Designing a minibinder against L-ectoine synthase

A proline in a loop of L-ectoine synthase offers a nonpolar ring in an otherwise largely acidic site. On one side lies a strand bearing glutamate and aspartate, and on the other a loop where a run of aspartates ends in a glycine.

The target sequence is: MIVRSHKDAEKSAVEDDKWISRRYTLRKDGMGHSVHETYIKPGQELHMWYKNHTETVLCIDGEGQIEDLTEGGKWDLKPGVLYALDKHQQHILSSEKGMTVICTFSPALVGPETHDEQGSYPLLDDDGSVLKR

The starting binder, a helical protein of 83 residues, is: SAEIERKLNQLQKVAKLLARAYERGADEEAIREIEKMLRKTARKIFKMAKENPELYREAYRIVARYGKRAEEIAREVAREVLQ

The predicted pose of the binder on its target:
């Protein structure tokens, strides 16, 4: 049984100029996915393309928008709205006033990954190796 | 500040991951990806350190703890950012 509070997750927080992400579960936990609470700062627009992971996102506070650049479409996000990048869609996530989301990544993140120039994460294992495709 | 603490924690974790990768004999692709992560993380901190020399010293000390390669990368990034 793994139980973590917001205070526990703060120890794993990763901060970017545009967002803060608290990682409740990571690859070392063995769940097959990682669970993150991410605050998107006000006025931000994130261009991302997760080539190596599938991501599910649930808005739990605030509001924003998600635009699918691969298949087209744009949707408003508010608490209770979920989107899932089931085809590794290139997308834009934005919020004028800020929003908080719960994200899952599969496979799980190790923890300290940063987005590359294309807005993707590398596919890493706990020992610093790159997972083969 | 909390932002600085988060960035220093991330820097430490990336530097530690690089040390593990070398220790385990990870292939060139893995090393290259982790070094990119370290450079990106270090760049963000060293930009903040332009106005905070204490931050530079602390970040450098953290990275140097995890080996000569991580320290070398920190010096390279500092030259790029603090030129």
């Amino acid at each position: 049984m793994i139980v973590r509070s917001h205070k526990d997750a703060e120890k794993s927080a990763v901060e970017d100029d545009k967002w803060i992400s608290r990682r409740y579960t990571l690859r070392k936990d063995g769940m097959g996915h990682s669970v993150h609470e991410t605050y998107i700062k006000p006025g931000q627009e994130l261009h991302m393309w997760y080539k190596n992971h599938t991501e599910t996102v649930l808005c739990i506070d605030g509001e924003g928008q998600i635009e699918d650049l691969t298949e087209g479409g744009k949707w408003d996000l508010k608490p209770g709205v979920l989107y899932a990048l089931d085809k590794h869609q290139q997308h834009i996530l934005s919020s004028e006033k800020g929003m908080t989301v719960i994200c899952t990544f599969s496979p799980a993140l190790v923890g300290p990954e940063t987005h590359d120039e294309q807005g993707s994460y590398p596919l890493l294992d706990d020992d610093g190796s790159v997972l083969k495709r | 500040s909390a932002e600085i603490e988060r960035k220093l924690n991330q820097l430490q974790k990336v530097a530690k991951l690089l040390a593990r990768a070398y220790e385990r004999g990870a292939d060139e692709e893995a090393i290259r990806e982790i070094e990119k992560m370290l450079r990106k993380t270090a760049r963000k901190i060293f930009k903040m350190a332009k106005e905070n020399p204490e931050l530079y010293r602390e970040a450098y000390r953290i990275v140097a703890r995890y080996g000569k390669r991580a320290e070398e990368i920190a010096r390279e990034v500092a030259r790029e950012v603090l030129q």

The binder lays its first two helices across the site, and both reach that proline, Pro112. All structures here are computer models, and the effects on binding are predictions from assessing those models, not measurements. Each variant makes one mutation in the running best, initially the starting binder, and is compared with it.

We begin with A30Q, in the binder's second helix, where alanine rests against the target's Ser129 and Val130. The variant underperforms in silico and is set aside. No reliable bound arrangement emerges, but a plausible reading is that the helix sits too close to this loop for a longer, polar side chain.

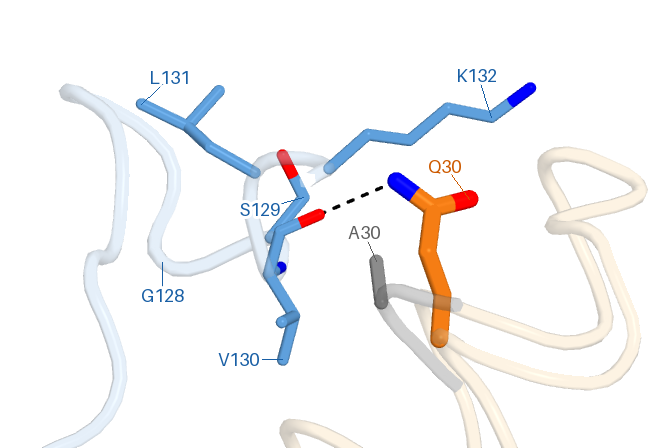
A30Q near the target's Ser129 and Val130, with the old side chain gray, the new one orange and target residues blue. Dashes in these pictures mark polar contacts in a single prediction; some don't hold up in repeat predictions, and the text doesn't count them.

R6K changes an arginine in the first helix that forms salt bridges with the target's Glu10 and Glu15, lies against Ala13, Glu15 and Ile20, and sits near the like-charged Arg22. This variant underperforms by a wide margin, and the model cannot place it with confidence. Lysine keeps the charge, so the likely loss is arginine's broad, flat guanidinium group, which can engage carboxylates in several directions.

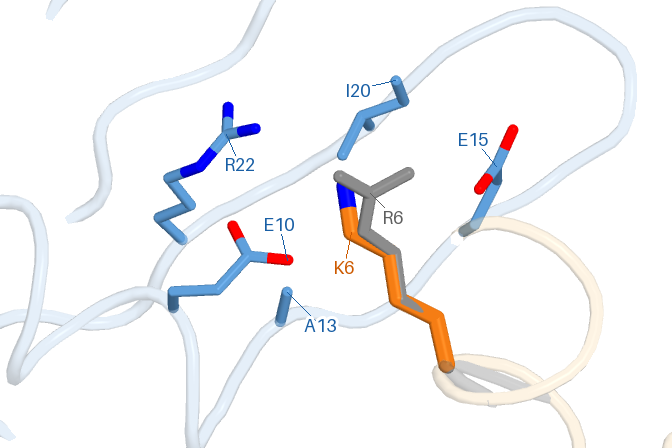
R6K laid onto the earlier design's pose, with the target's Glu10, Ala13, Glu15, Ile20 and Arg22.

E58R reverses a charge in the third helix, where the glutamate has no lasting contact with the target. The variant performs on a par with the running best and is not kept. Arginine finds no partner either, suggesting that added positive charge does little away from the interface.

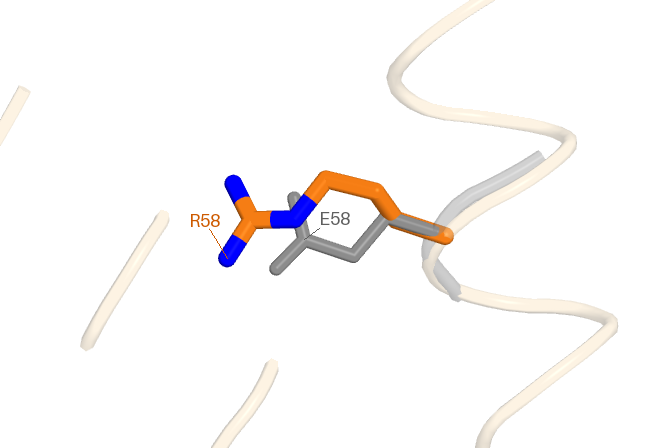
E58R, with no target residue near enough to draw.

In the second helix, I34F replaces an isoleucine that lies against the target's Gly128. In silico the variant underperforms badly, with no dependable docking. Glycine lets a neighboring helix approach the backbone closely, and a rigid aromatic ring is probably too large for that space.

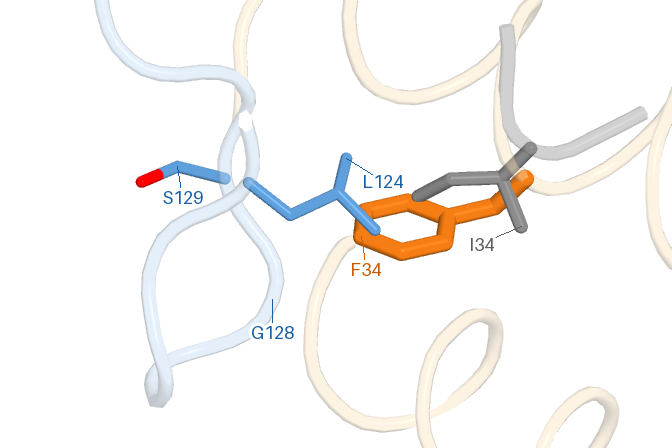
I34F beside the target's Leu124, Gly128 and Ser129.

E3R acts near the start of the first helix, where the binder's glutamate touches the target's Glu15, placing like charges together. The variant outperforms the running best and takes its place. Arg3 still lies against Glu15 and makes a salt bridge with Asp17, so repulsion has plausibly become attraction. Elsewhere, the binder's Glu29 meets Val130 and its Lys44 pairs with Asp17, while its Gln10 leaves the target's Val14.

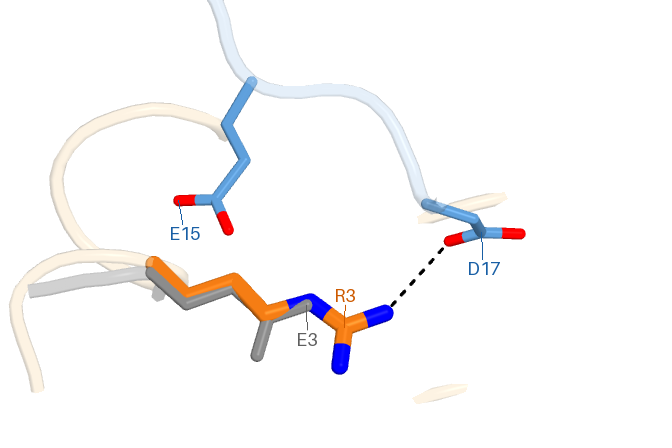
E3R with the target's Glu15 and Asp17.

R20K lies farther along that helix, where the arginine now hydrogen bonds to the backbone of the target's Asp126. This variant outperforms in silico, and Lys20 is carried forward alongside Arg3. The lysine gives up the hydrogen bond and rests against Asp127. It may fit the acidic loop more easily while keeping the charge, though the contacts alone do not explain the gain.

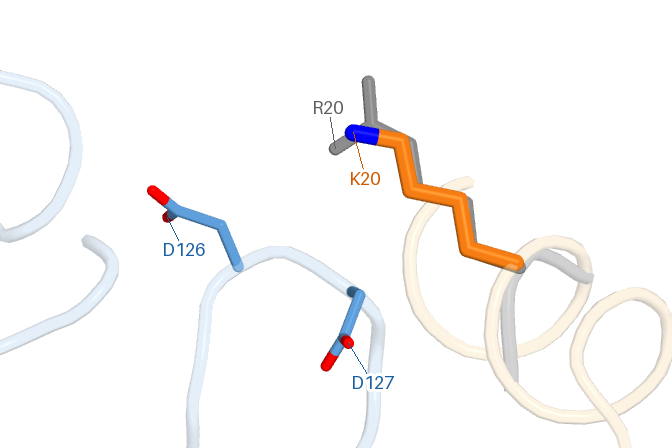
R20K beside the target's Asp126 and Asp127.

R6K now returns on this updated binder, whose Arg6 still bridges the target's Glu10 and Glu15 and touches Ala13 and Ile20. The variant underperforms heavily, again without a trustworthy placement. The same result in two backgrounds strengthens the inference that this position needs arginine's shape as well as its charge.

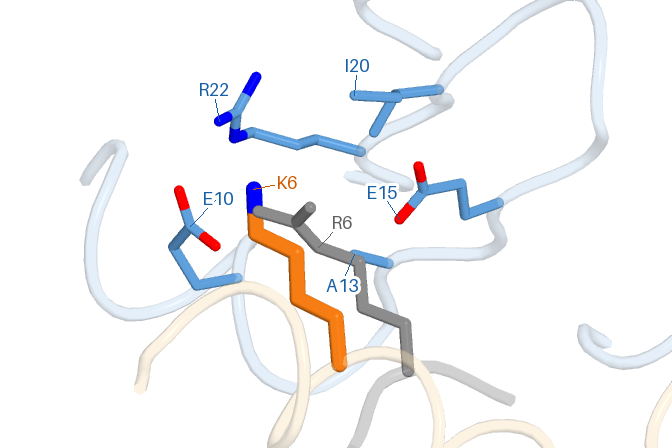
R6K among the target's Glu10, Ala13, Glu15, Ile20 and Arg22.

L17V shortens a first-helix leucine that sits against the target's Asp126 and Gly128. The variant falls far behind, underperforming the running best, and its position on the target becomes uncertain. Valine is also nonpolar, but it probably cannot reach as far into the loop, and its branch next to the backbone suits a helix less well.

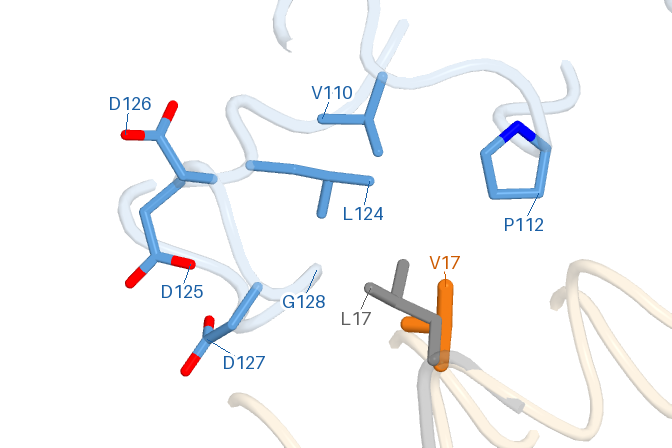
L17V facing the target's Val110, Pro112 and the loop from Leu124 to Gly128.

One helical turn later, A21R replaces an alanine in contact with the target's Gly128. The variant underperforms severely, and no convincing complex is modelled. A positive charge might seem suited to the nearby aspartates, but this position faces the glycine at close range and likely has no room for arginine.

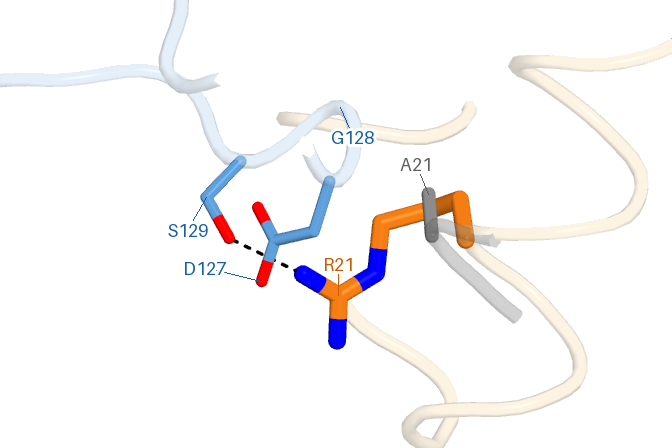
A21R near the target's Asp127, Gly128 and Ser129.

L17E puts an acid in place of the binder leucine that touches Asp126 and Gly128. This variant also underperforms by a large margin and has no well-defined binding mode. Glutamate has length, but would bring a negative charge against an acidic loop. Together with the valine result, this suggests a need for both reach and nonpolar character.

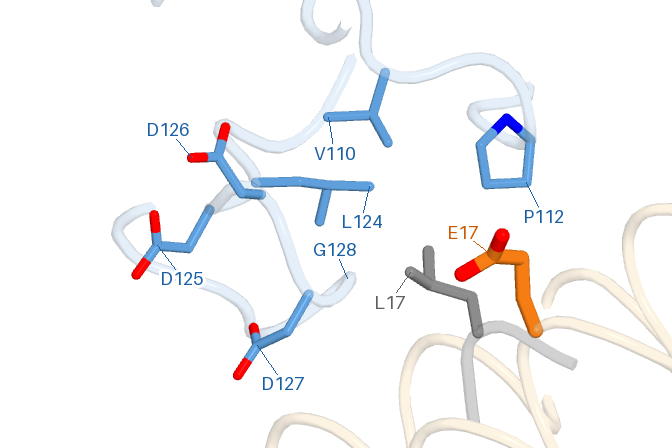
L17E with the target's Val110, Pro112 and residues Leu124 through Gly128.

R24Q removes the charge from a first-helix arginine lying against the target's Asp127. In silico, the variant greatly underperforms. Glutamine still touches Asp127, and the binder's Ala21 gains a backbone-to-backbone hydrogen bond with that residue, while its Ala30 loses Val130. Since the local contact survives, lost electrostatic attraction is the likeliest cause.

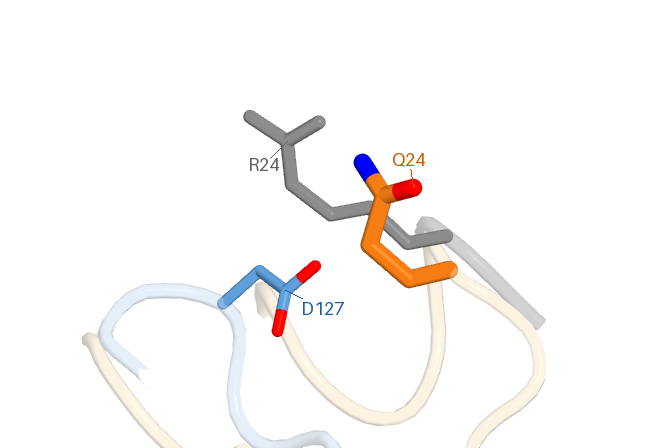
R24Q beside the target's Asp127.

K20M exchanges the binder's other positive residue on Asp127 for an uncharged one of similar length. The variant underperforms sharply. Methionine keeps the contact with Asp127, and the binder's Lys44 gains a salt bridge with Asp16. Both arginine and lysine serve better at position 20, which implies that charge matters here even without a direct salt bridge.

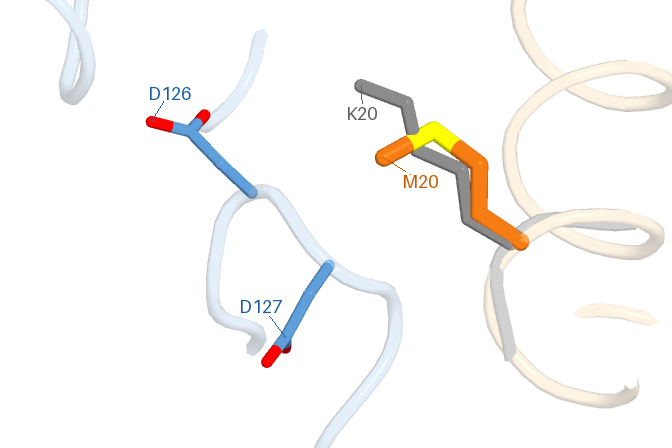
K20M next to the target's Asp126 and Asp127.

K36R changes a second-helix lysine that has no consistent contact with the target. The variant outperforms the running best, so Arg36 joins Arg3 and Lys20. The arginine hydrogen bonds to the backbones of Thr114 and His115 and to the Thr114 side chain, and lies against Asp116. Its longer reach and multiple donors probably let it grip a loop that lysine does not hold.

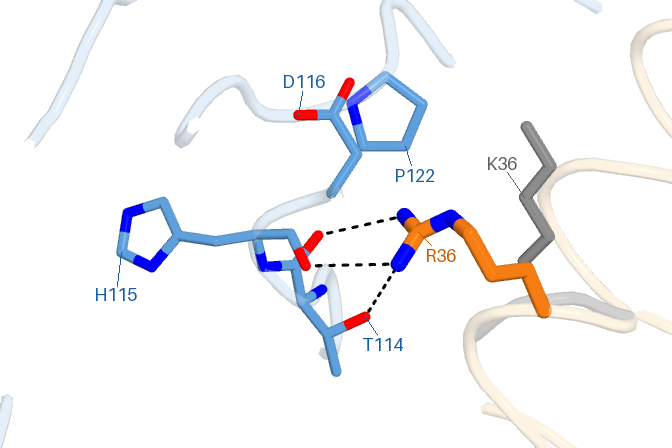
K36R with the target's Thr114, His115, Asp116 and Pro122.

R24K revisits the binder's Arg24, which in the current model both touches Asp127 and forms a salt bridge with it. The variant comes out about level in silico, and arginine stays. Lysine preserves both interactions. Set beside the glutamine result, this suggests that position 24 needs a positive charge but, unlike position 6, accepts either side chain.

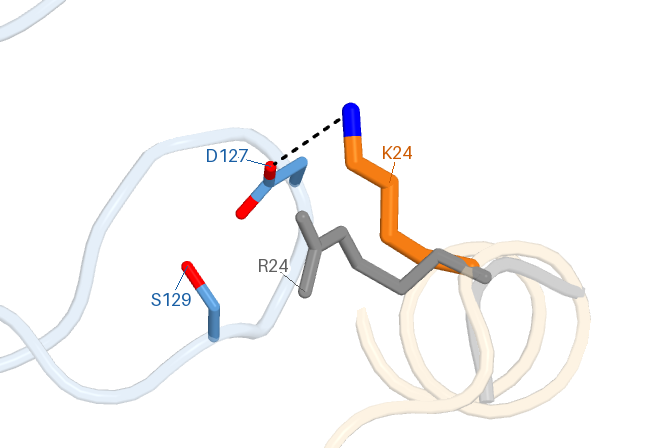
R24K near the target's Asp127 and Ser129.

K7L replaces a first-helix lysine that hydrogen bonds to the backbone of the target's Glu15. The variant underperforms. Leucine touches Glu15, but its side chain cannot donate that bond. The binder's Gln10 leaves Pro112 to bond with the Glu15 backbone, its Arg3 gains a salt bridge with Glu15, and its Leu17 trades Asp126 for Val110. These new contacts apparently fail to make up for the lost ones.

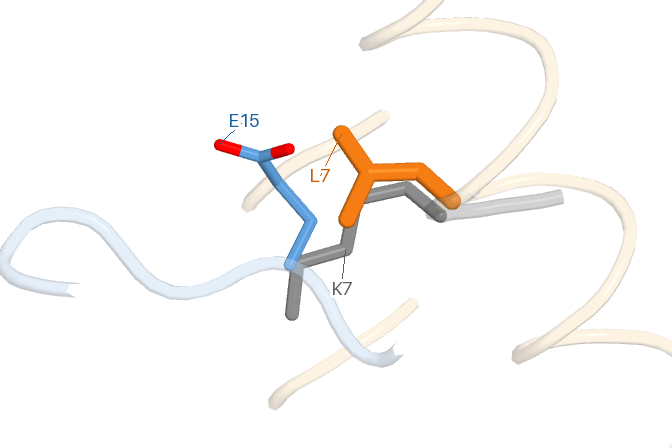
L7, the product of K7L, shown with the target's Glu15.

V14T adds polarity with little change of shape at a binder valine resting on Pro112. The variant roughly matches the running best and is not adopted. Threonine only grazes the proline, so this particular contact seems to contribute little.

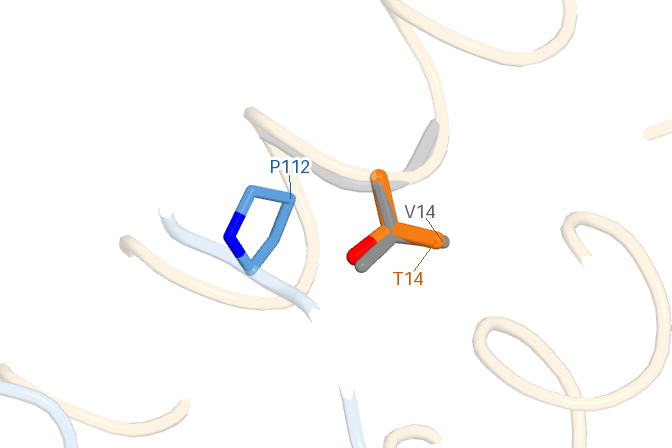
V14T beside the target's Pro112.

M37Q alters a second-helix methionine that nestles against the target's Pro112, Glu113 and Leu124. This variant underperforms by a great deal, and the model finds no secure way to dock it. Glutamine is of similar length, so the probable problem is a polar amide where a flexible, nonpolar chain covers the proline and leucine.

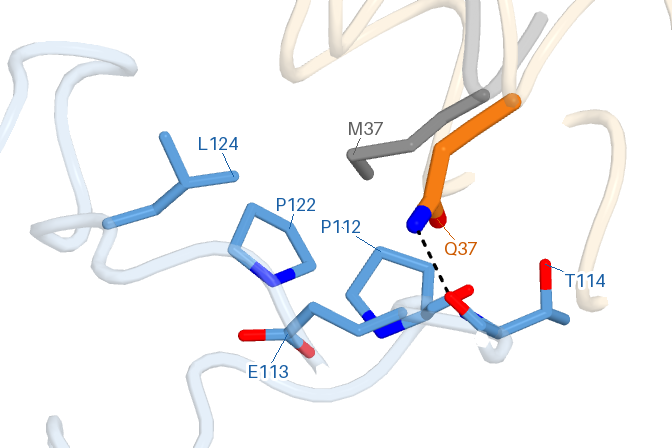
M37Q among the target's Pro112, Glu113, Thr114, Pro122 and Leu124.

A21T modestly enlarges the binder alanine that faces Gly128. The variant neither outperforms nor underperforms appreciably, and alanine is retained. Threonine keeps the contact and hydrogen bonds to the Gly128 backbone. However, the binder's Lys13 loses its bond to the backbone of the target's Lys11, its Leu17 leaves Asp126, and its Ile34 leaves Leu124. Gains and losses may cancel, at a position that seems to admit threonine but not arginine.

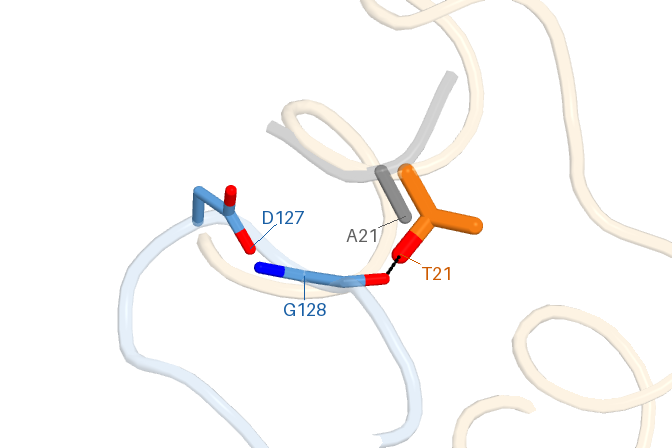
A21T with the target's Asp127 and Gly128.

I34T puts a smaller, polar residue in place of the binder isoleucine, which now touches both Leu124 and Gly128. In silico the variant is about even with the running best, which stays unchanged. Threonine makes no persistent target contact, while the binder's Lys44 gains a salt bridge with Asp16. Recalling phenylalanine, we can infer that too much bulk costs more here than too little.

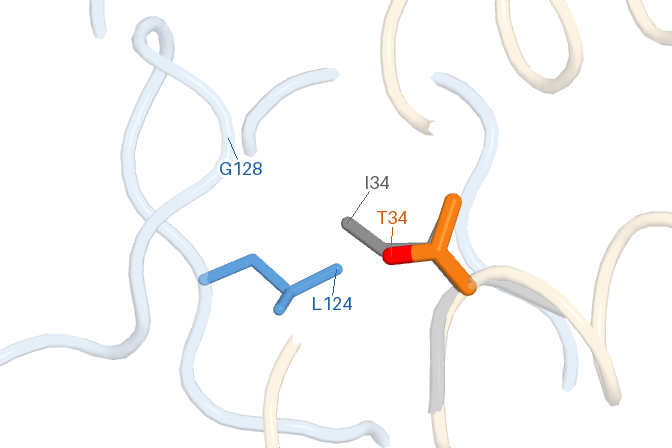
I34T near the target's Leu124 and Gly128.

The best design overall carries E3R, R20K and K36R. It far outperforms the starting binder in silico, and its interface is predicted with confidence.

Its sequence is: SARIERKLNQLQKVAKLLAKAYERGADEEAIREIERMLRKTARKIFKMAKENPELYREAYRIVARYGKRAEEIAREVAREVLQ

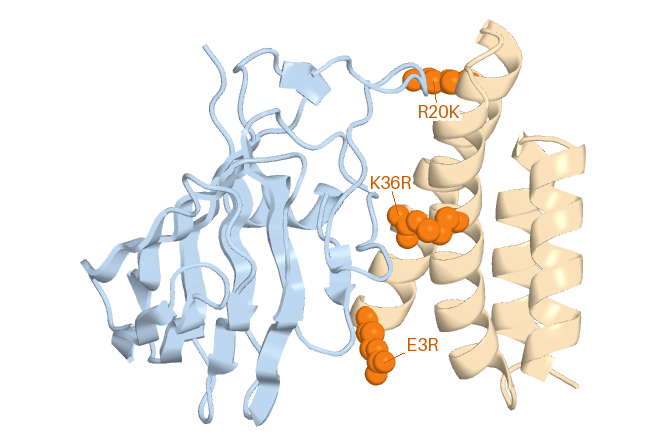
The final complex, with the target pale blue, the binder pale orange and the side chains that differ from the start as orange spheres.

For this target, the predictions favor positive side chains placed directly against the acidic patches. At the strand end of the site, that means binder Arg6 between Glu10 and Glu15, where lysine is no substitute, Arg3 reaching Asp17, and Lys7 bonding to the Glu15 backbone. Beside Asp127, they favor lysine at binder position 20 and either lysine or arginine at 24. Arginine at 36 adds hydrogen bonds to the target's Thr114 and His115.

Between these polar anchors, the predictions favor nonpolar packing, with binder Leu17 against Asp126 and Gly128, and Met37 over Pro112 and Leu124. Positions 21 and 30 appear to need small side chains, while 14, 21 and 34 tolerate threonine without gain. The changes to avoid are neutralizing 7, 20 or 24, shortening Leu17, making 17 or 37 polar, and crowding the loop from Gly128 to Val130 with large residues at 21, 30 or 34.